Minibinder variants against an ABM domain-containing protein

The target is an ABM domain-containing protein from Streptomycetaceae.

Target sequence: MAIIITFELAGVGQAQYDEAVDRLTGGAGLNRPSDWPVRGLVLHAAGPTPDGGWHVTDVWESREAFEHFAAVLMPILQEVGIPTTPPLVCEAYNVVH

Starting binder: MKKYSEMSFEERKALFLNDPAGFRKAIFAELASYERGSPESERFLDLAAETQRRYWREIFGWQ

Predicted complex (target, then binder):
């Protein structure tokens, strides 16, 4: 079952996001799903929130696919100092892209 | 240095707590040794995910 993952990251800005991306990709950047170090990403969108934080919404093919990604992501968040607040996880009842 | 998959759970936990960059590098080095999407890569990621699930419960209290 596909899932929706939402991160609401108070106090996080573009610089921290870019630093995390750099560590995740070795500097290549994230421009398409195949740029992720694991398979199963359907959609990724990230951007600043009006109150000075950061938002990430992902769609993953399965919870397993996201858990594979989380295993790689979590140490990076600790290095960069991004809060490890648990994301909101929802069933992706309908996905259009 | 021992490969990530050859470490015990306690060794992985200690590495993360004491050297998060080294913890990350160990995961990435071993992941890169497998072809993306291969059965070997998927088994490694299953191990890493299981370690992280147990670890997050113990350290951050995630349910």
């Amino acid at each position: 079952m596909a899932i929706i993952i939402t991160f609401e990251l108070a106090g996080v800005g573009q610089a921290q996001y870019d630093e995390a991306v750099d560590r995740l990709t070795g500097g290549a950047g994230l421009n398409r799903p195949s740029d992720w170090p694991v398979r199963g990403l359907v959609l990724h969108a990230a951007g600043p929130t009006p109150d000075g934080g950061w938002h990430v919404t992902d769609v993953w093919e399965s919870r397993e696919a996201f858990e594979h990604f989380a295993a790689v992501l979590m140490p990076i968040l600790q290095e960069v100092g991004i809060p490890t607040t648990p994301p909101l996880v929802c069933e992706a009842y309908n996905v259009v892209h | 240095m021992k490969k990530y998959s050859e470490m015990s759970f306690e060794e992985r936990k200690a590495l993360f707590l004491n050297d998060p960059a080294g913890f990350r590098k160990a995961i990435f080095a071993e992941l890169a040794s497998y072809e993306r999407g291969s059965p070997e890569s998927e088994r490694f990621l299953d191990l890493a995910a299981e370690t992280q699930r147990r670890y997050w419960r113990e350290i951050f209290g995630w349910q």

All structures and binding effects here are computed rather than measured, and may be mistaken.

1. If Arg36→Lys is built into the binder, the target is predicted to find it an about equally tight partner. In a binder loop, Arg36 hydrogen-bonds to the backbone of target Val38 and lies against target Arg39. Lysine only grazes target Ser34 and Trp36, but binder Glu42 gains a salt bridge to target Arg39 and binder Trp62 reaches target Thr85, which may compensate. The starting design remains the running best.

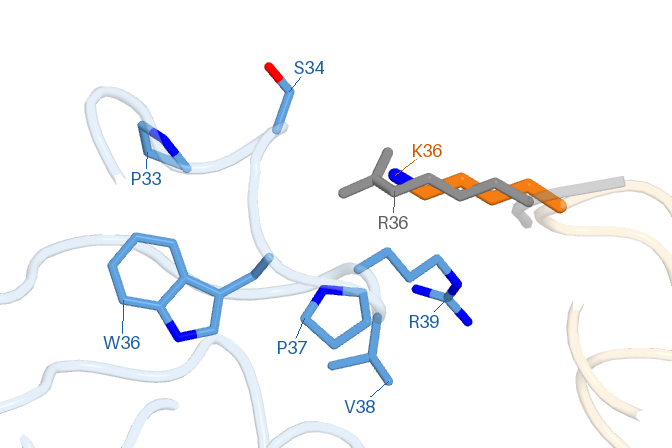
Arg36→Lys near target Ser34, Trp36, Val38 and Arg39, with the old side chain gray, the new one orange and target residues blue. Only one of the repeated predictions is pictured each time, with dashes for its possible hydrogen bonds; the text follows the consensus of the predictions, so the two can differ.

2. For Leu45→Thr, predicted binding is greatly weakened relative to the running best. Leu45, in binder helix 3, rests on target Val38 and His68. The variant cannot be placed reliably, but threonine is probably too short and polar to fill that space.

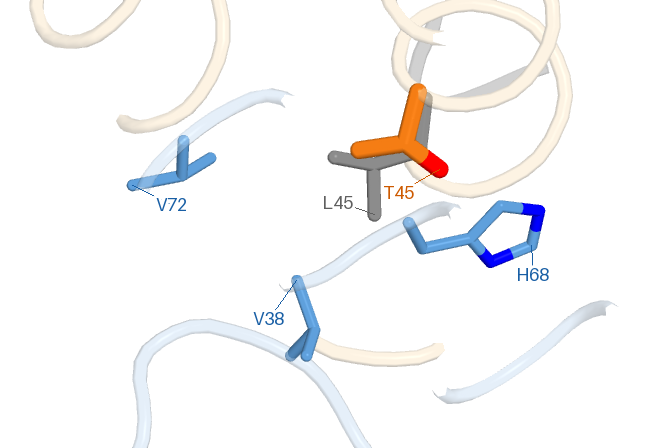
Leu45→Thr beside target Val38, His68 and Val72.

3. The modelled interaction of the Trp56→Asn variant gains considerable strength over the running best. In helix 3, tryptophan touches target Met74 and Thr84, whereas asparagine keeps only Met74. Removing bulk may let the binder settle differently: its Pro20 meets target Glu79, its Phe28 meets target Pro37, and its Arg36 bonds to the backbone of target Trp36, although its Gln52 loses a hydrogen bond. Asn56 is carried forward.

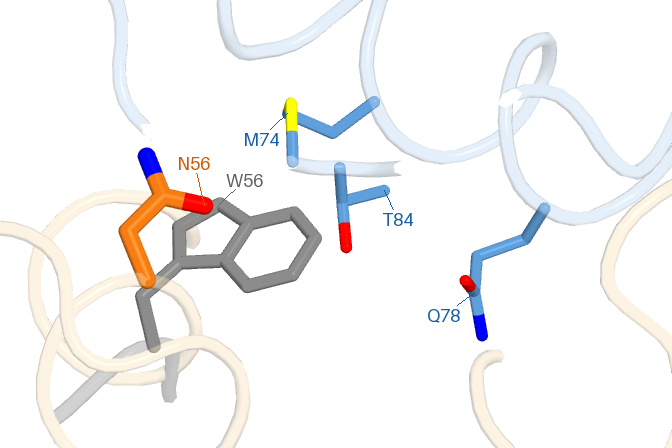
Trp56→Asn beside target Met74, Gln78 and Thr84.

4. With Phe60→Ile, the target is expected to find the binder a looser partner. The helix 3 phenylalanine spans target Met74, Gln78 and Thr84. Isoleucine touches only Thr84, suggesting that a hydrophobic side chain also needs the ring's reach here.

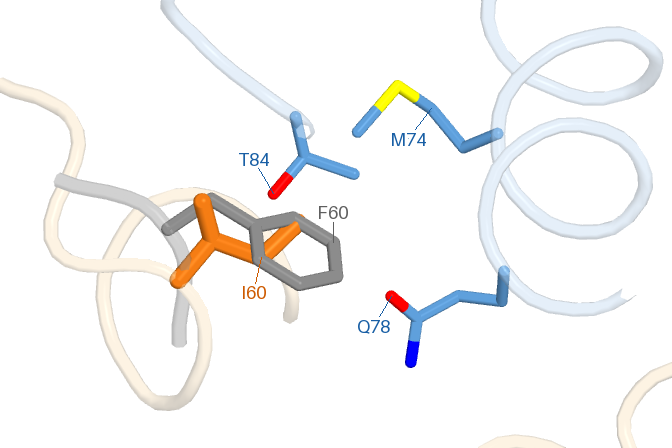
Phe60→Ile beside target Met74, Gln78 and Thr84.

5. For Arg36→Thr, computed binding falls far below that of the running best. Arginine now hydrogen-bonds to the backbone of both target Trp36 and Val38, while threonine makes no lasting contact. Since lysine is tolerated in candidate 1, length and positive charge may be what count.

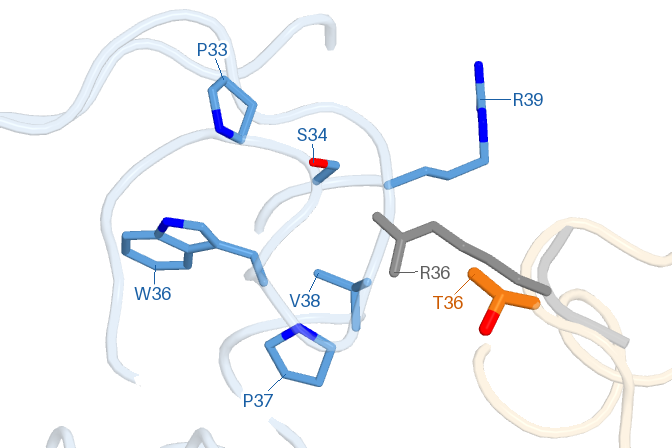
Arg36→Thr near target Trp36, Val38 and Arg39.

6. The candidate combining Leu45→Arg and Trp62→Ile loses much predicted strength against the running best. Binder Leu45 sits on target Val38 and His68, while Trp62, in the binder's tail, contacts target Met74, Pro86 and Pro87 and bonds to the Thr84 backbone. No dependable arrangement emerges for the variant, and either the new charge or the missing ring could be responsible.

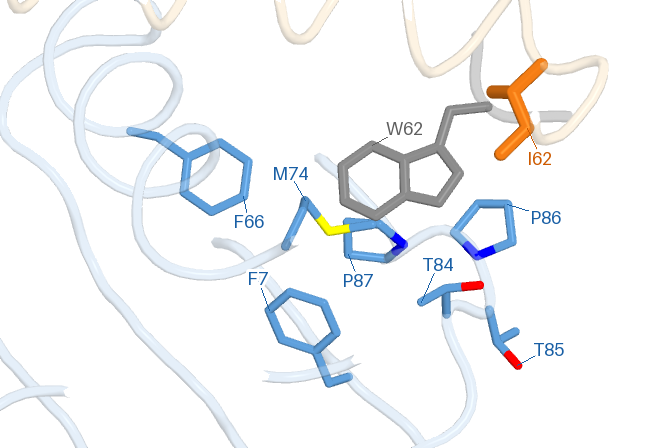
Trp62→Ile, overlaid on the earlier design's pose, near target Met74, Thr84, Pro86 and Pro87.

7. If Phe60→His is introduced, the binder is predicted to become a looser partner. Histidine hydrogen-bonds to target Thr84 but gives up target Met74 and Gln78. As with isoleucine, narrower coverage is the likely cost, and the polar bond apparently does not repay it.

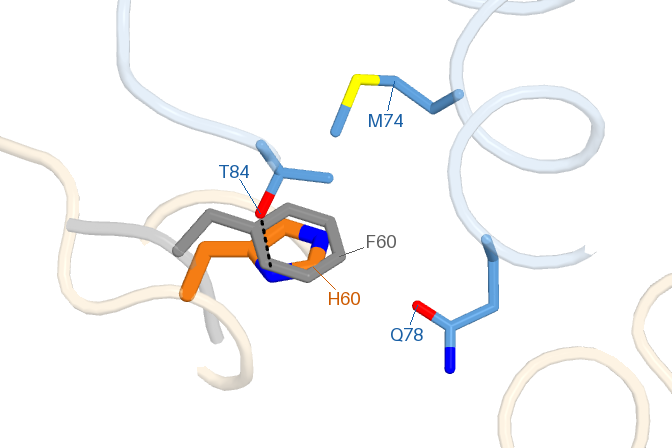
Phe60→His beside target Met74, Gln78 and Thr84.

8. For Phe23→Met with Ala49→Lys, predicted binding is improved relative to the running best. Position 23 in helix 2 still touches target Pro75, and position 49 in helix 3 still touches target Glu67 and His68. Lysine may suit the acidic Glu67, though neither replacement can be credited alone. Elsewhere, binder Arg36 reaches target Ser34, binder Tyr55 reaches target Met74, and binder Gln52 regains its bond to the backbone of target Ala71. Both replacements are carried forward.

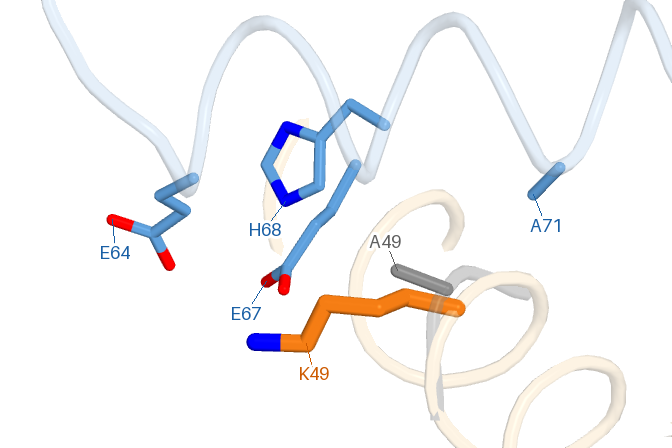
Ala49→Lys beside target Glu64, Glu67, His68 and Ala71.

9. The modelled interaction of the Glu42→Gln variant loses a great deal of strength against the running best. Glu42, in helix 3, only brushes target Arg39 and His68, and glutamine holds no steady contact. Lost attraction to Arg39 may contribute, but such slight contacts do not explain the size of the drop.

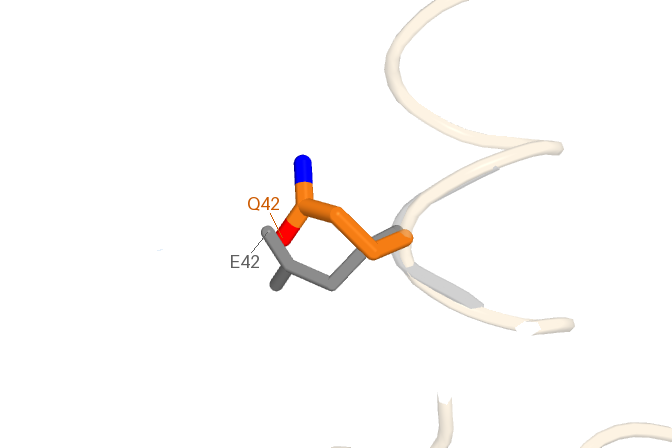
Glu42→Gln, with the old binder overlaid on the new pose and no target residue near enough to draw.

10. With Tyr55→Arg, the target is expected to find the binder a much looser partner. The helix 3 tyrosine lies against target Met74, which arginine hardly reaches, and binder Arg36 slips off target Ser34. A charge may be unwelcome beside this nonpolar patch.

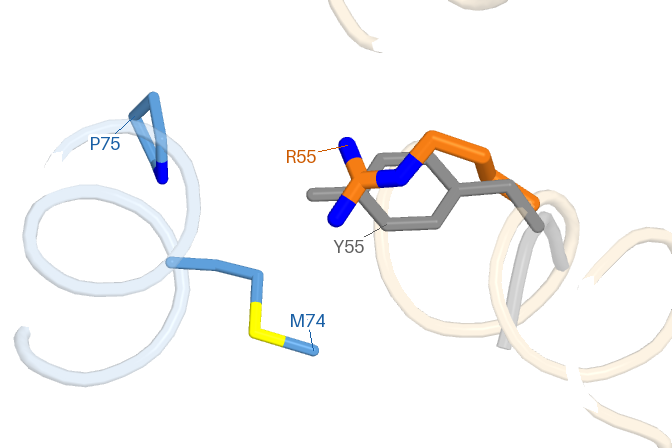
Tyr55→Arg near target Met74 and Pro75.

11. For Trp62→Tyr, computed binding is sharply weakened relative to the running best. The binder's tryptophan covers target Met74, Thr84 and Pro86. The variant's placement is uncertain, so its contacts are unknown, but the result suggests that a smaller aromatic ring is not enough.

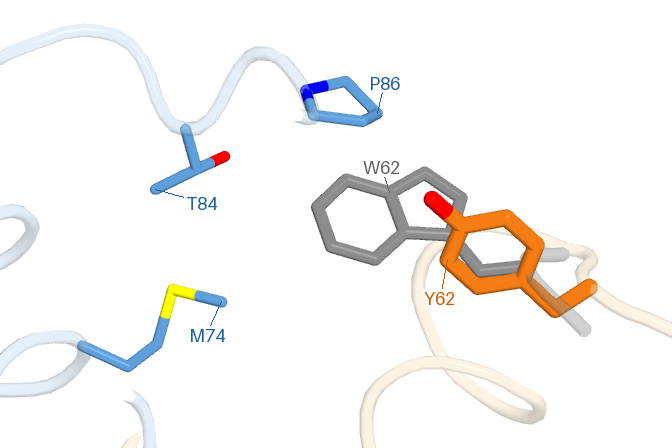
Trp62→Tyr, overlaid on the earlier design's pose, near target Met74, Thr84 and Pro86.

12. The candidate carrying Pro20→Trp and Gln52→Ile loses much predicted strength against the running best. Pro20 in helix 2 fits against target Pro75, Gln78 and Glu79, while Gln52 in helix 3 touches target Ala70 and Met74 and bonds to the Ala71 backbone. Tryptophan may crowd its site, and an isoleucine side chain cannot make that bond, but there is no trustworthy structure and the two effects cannot be separated.

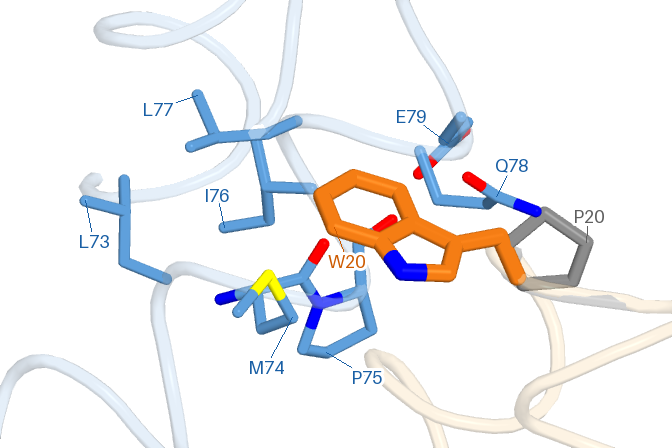
Pro20→Trp, overlaid on the earlier design's pose, near target Pro75, Gln78 and Glu79.

13. If Arg36→Ile and Leu45→His are introduced together, the binder is predicted to be a far looser partner. The variant has no well-defined position on the target. It removes the arginine that bonds to target Trp36 and Val38 and makes the side chain facing target Val38 and His68 more polar; either change could hurt.

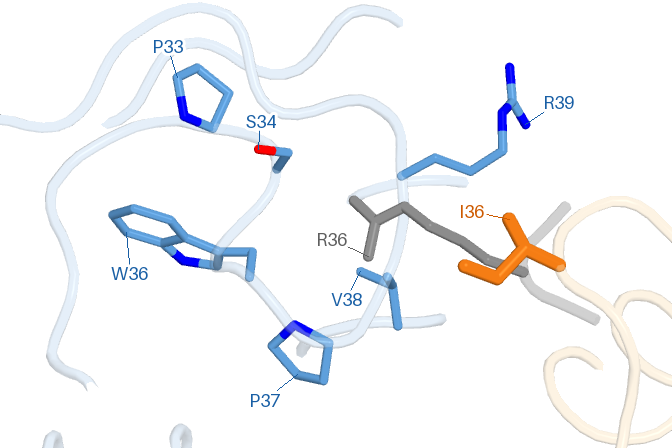
Arg36→Ile, overlaid on the earlier design's pose, near target Ser34, Trp36 and Val38.

14. For Tyr55→Ile, predicted binding is improved relative to the running best. Isoleucine gives up target Met74 and has no persistent contact, binder Phe60 gains target Thr84, and binder Gln52 loses its bond to target Ala71. These shifts do not clearly explain the gain, but they suggest that arginine's trouble in candidate 10 goes beyond losing Met74. Ile55 is carried forward.

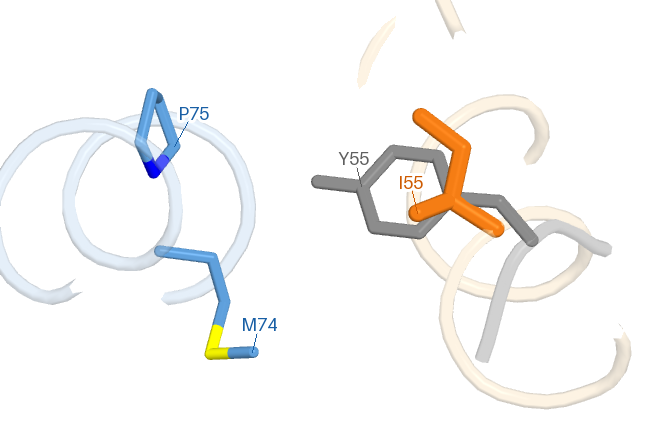
Tyr55→Ile near target Met74 and Pro75.

15. The modelled interaction of the Phe16→Val variant is far weaker than that of the running best. From helix 1, phenylalanine covers target Met74, Pro75 and Gln78. Valine only skims Gln78 and seems too short to reach the nonpolar surface.

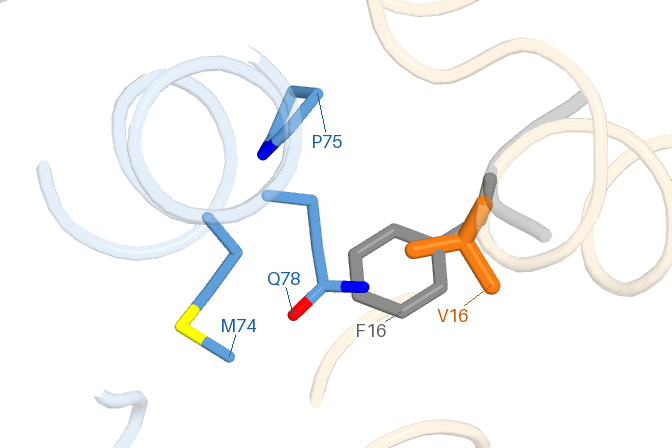
Phe16→Val near target Met74, Pro75 and Gln78.

16. With Ala21→Leu, the target is expected to find the binder a much looser partner. Both side chains touch target Glu79 from helix 2, but in the variant binder Leu31 leaves target Pro37 and binder Arg36 leaves target Ser34. The extra bulk may tilt the binder away from that target loop.

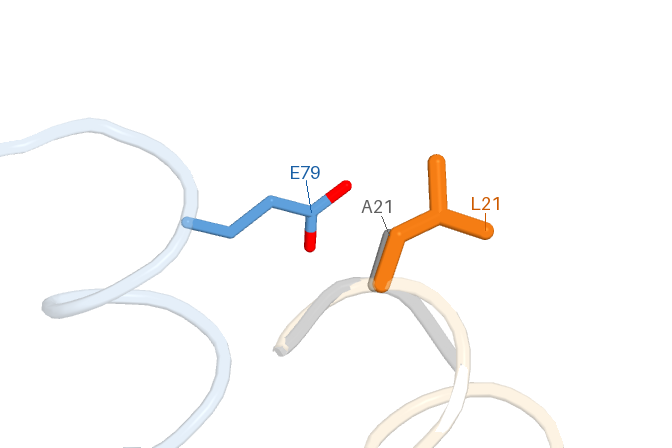
Ala21→Leu beside target Glu79.

17. For Arg36→Leu with Leu45→Phe, computed binding is greatly weakened relative to the running best. Leu36 touches target Arg39 but lacks arginine's bonds to the target backbone, while Phe45 keeps target Val38 and His68. Binder Phe28 and Leu31 lose target Ile76 and Pro37, respectively. The lost bonds, the larger ring or both may be responsible.

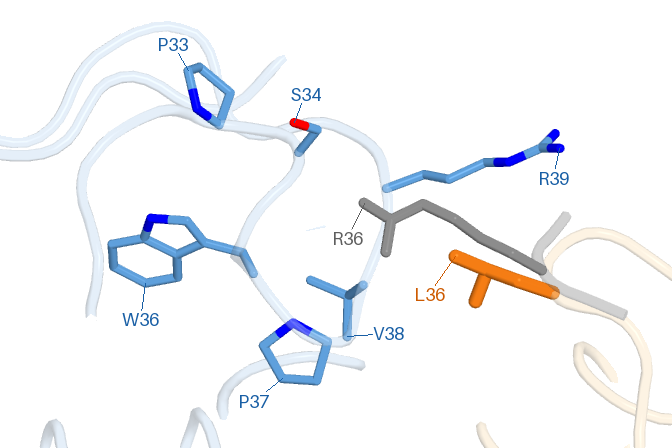
Arg36→Leu near target Ser34, Trp36, Val38 and Arg39.

The best design overall is candidate 14, which carries Phe23→Met, Ala49→Lys, Tyr55→Ile and Trp56→Asn. Its interface is modelled with confidence, and it is predicted to bind far better than the start.

Final binder: MKKYSEMSFEERKALFLNDPAGMRKAIFAELASYERGSPESERFLDLAKETQRRINREIFGWQ

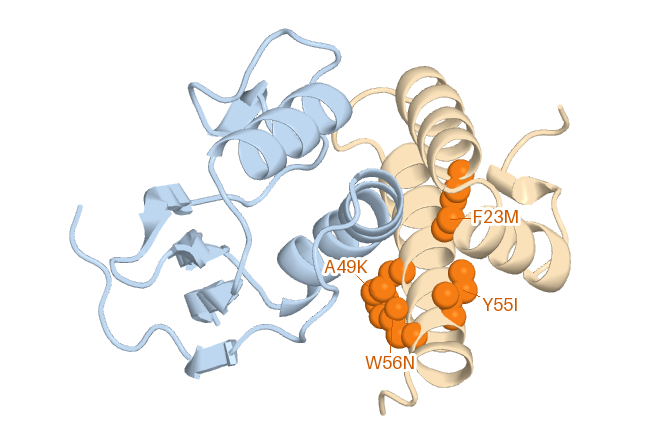
The whole final complex, with the target pale blue, the binder pale orange and side chains that differ from the start as orange spheres.

The predictions favor broad aromatic coverage around target Met74, supplied by binder Phe16, Phe60 and Trp62, with the tryptophan extending along the target loop from Thr84 to Pro86. They also favor leucine at binder position 45, against target Val38 and His68, and a long, positive side chain at 36, where arginine bonds to the target backbone. Position 42 does better acidic, and position 21 small. Binder Phe28 on a hydrophobic patch, binder Arg24 paired with target Glu79, and binder Asp46 bonded to target His68 also form part of the modelled interface, though none is varied.

Larger is not always better in these models: asparagine at 56 and isoleucine at 55 outperform the aromatics they replace, and Met23 and Lys49 are favored as a pair. The predictions argue against smaller side chains at binder positions 16, 60 and 62, threonine at 36 or 45, added bulk at 21, a neutral amide at 42 and arginine at 55.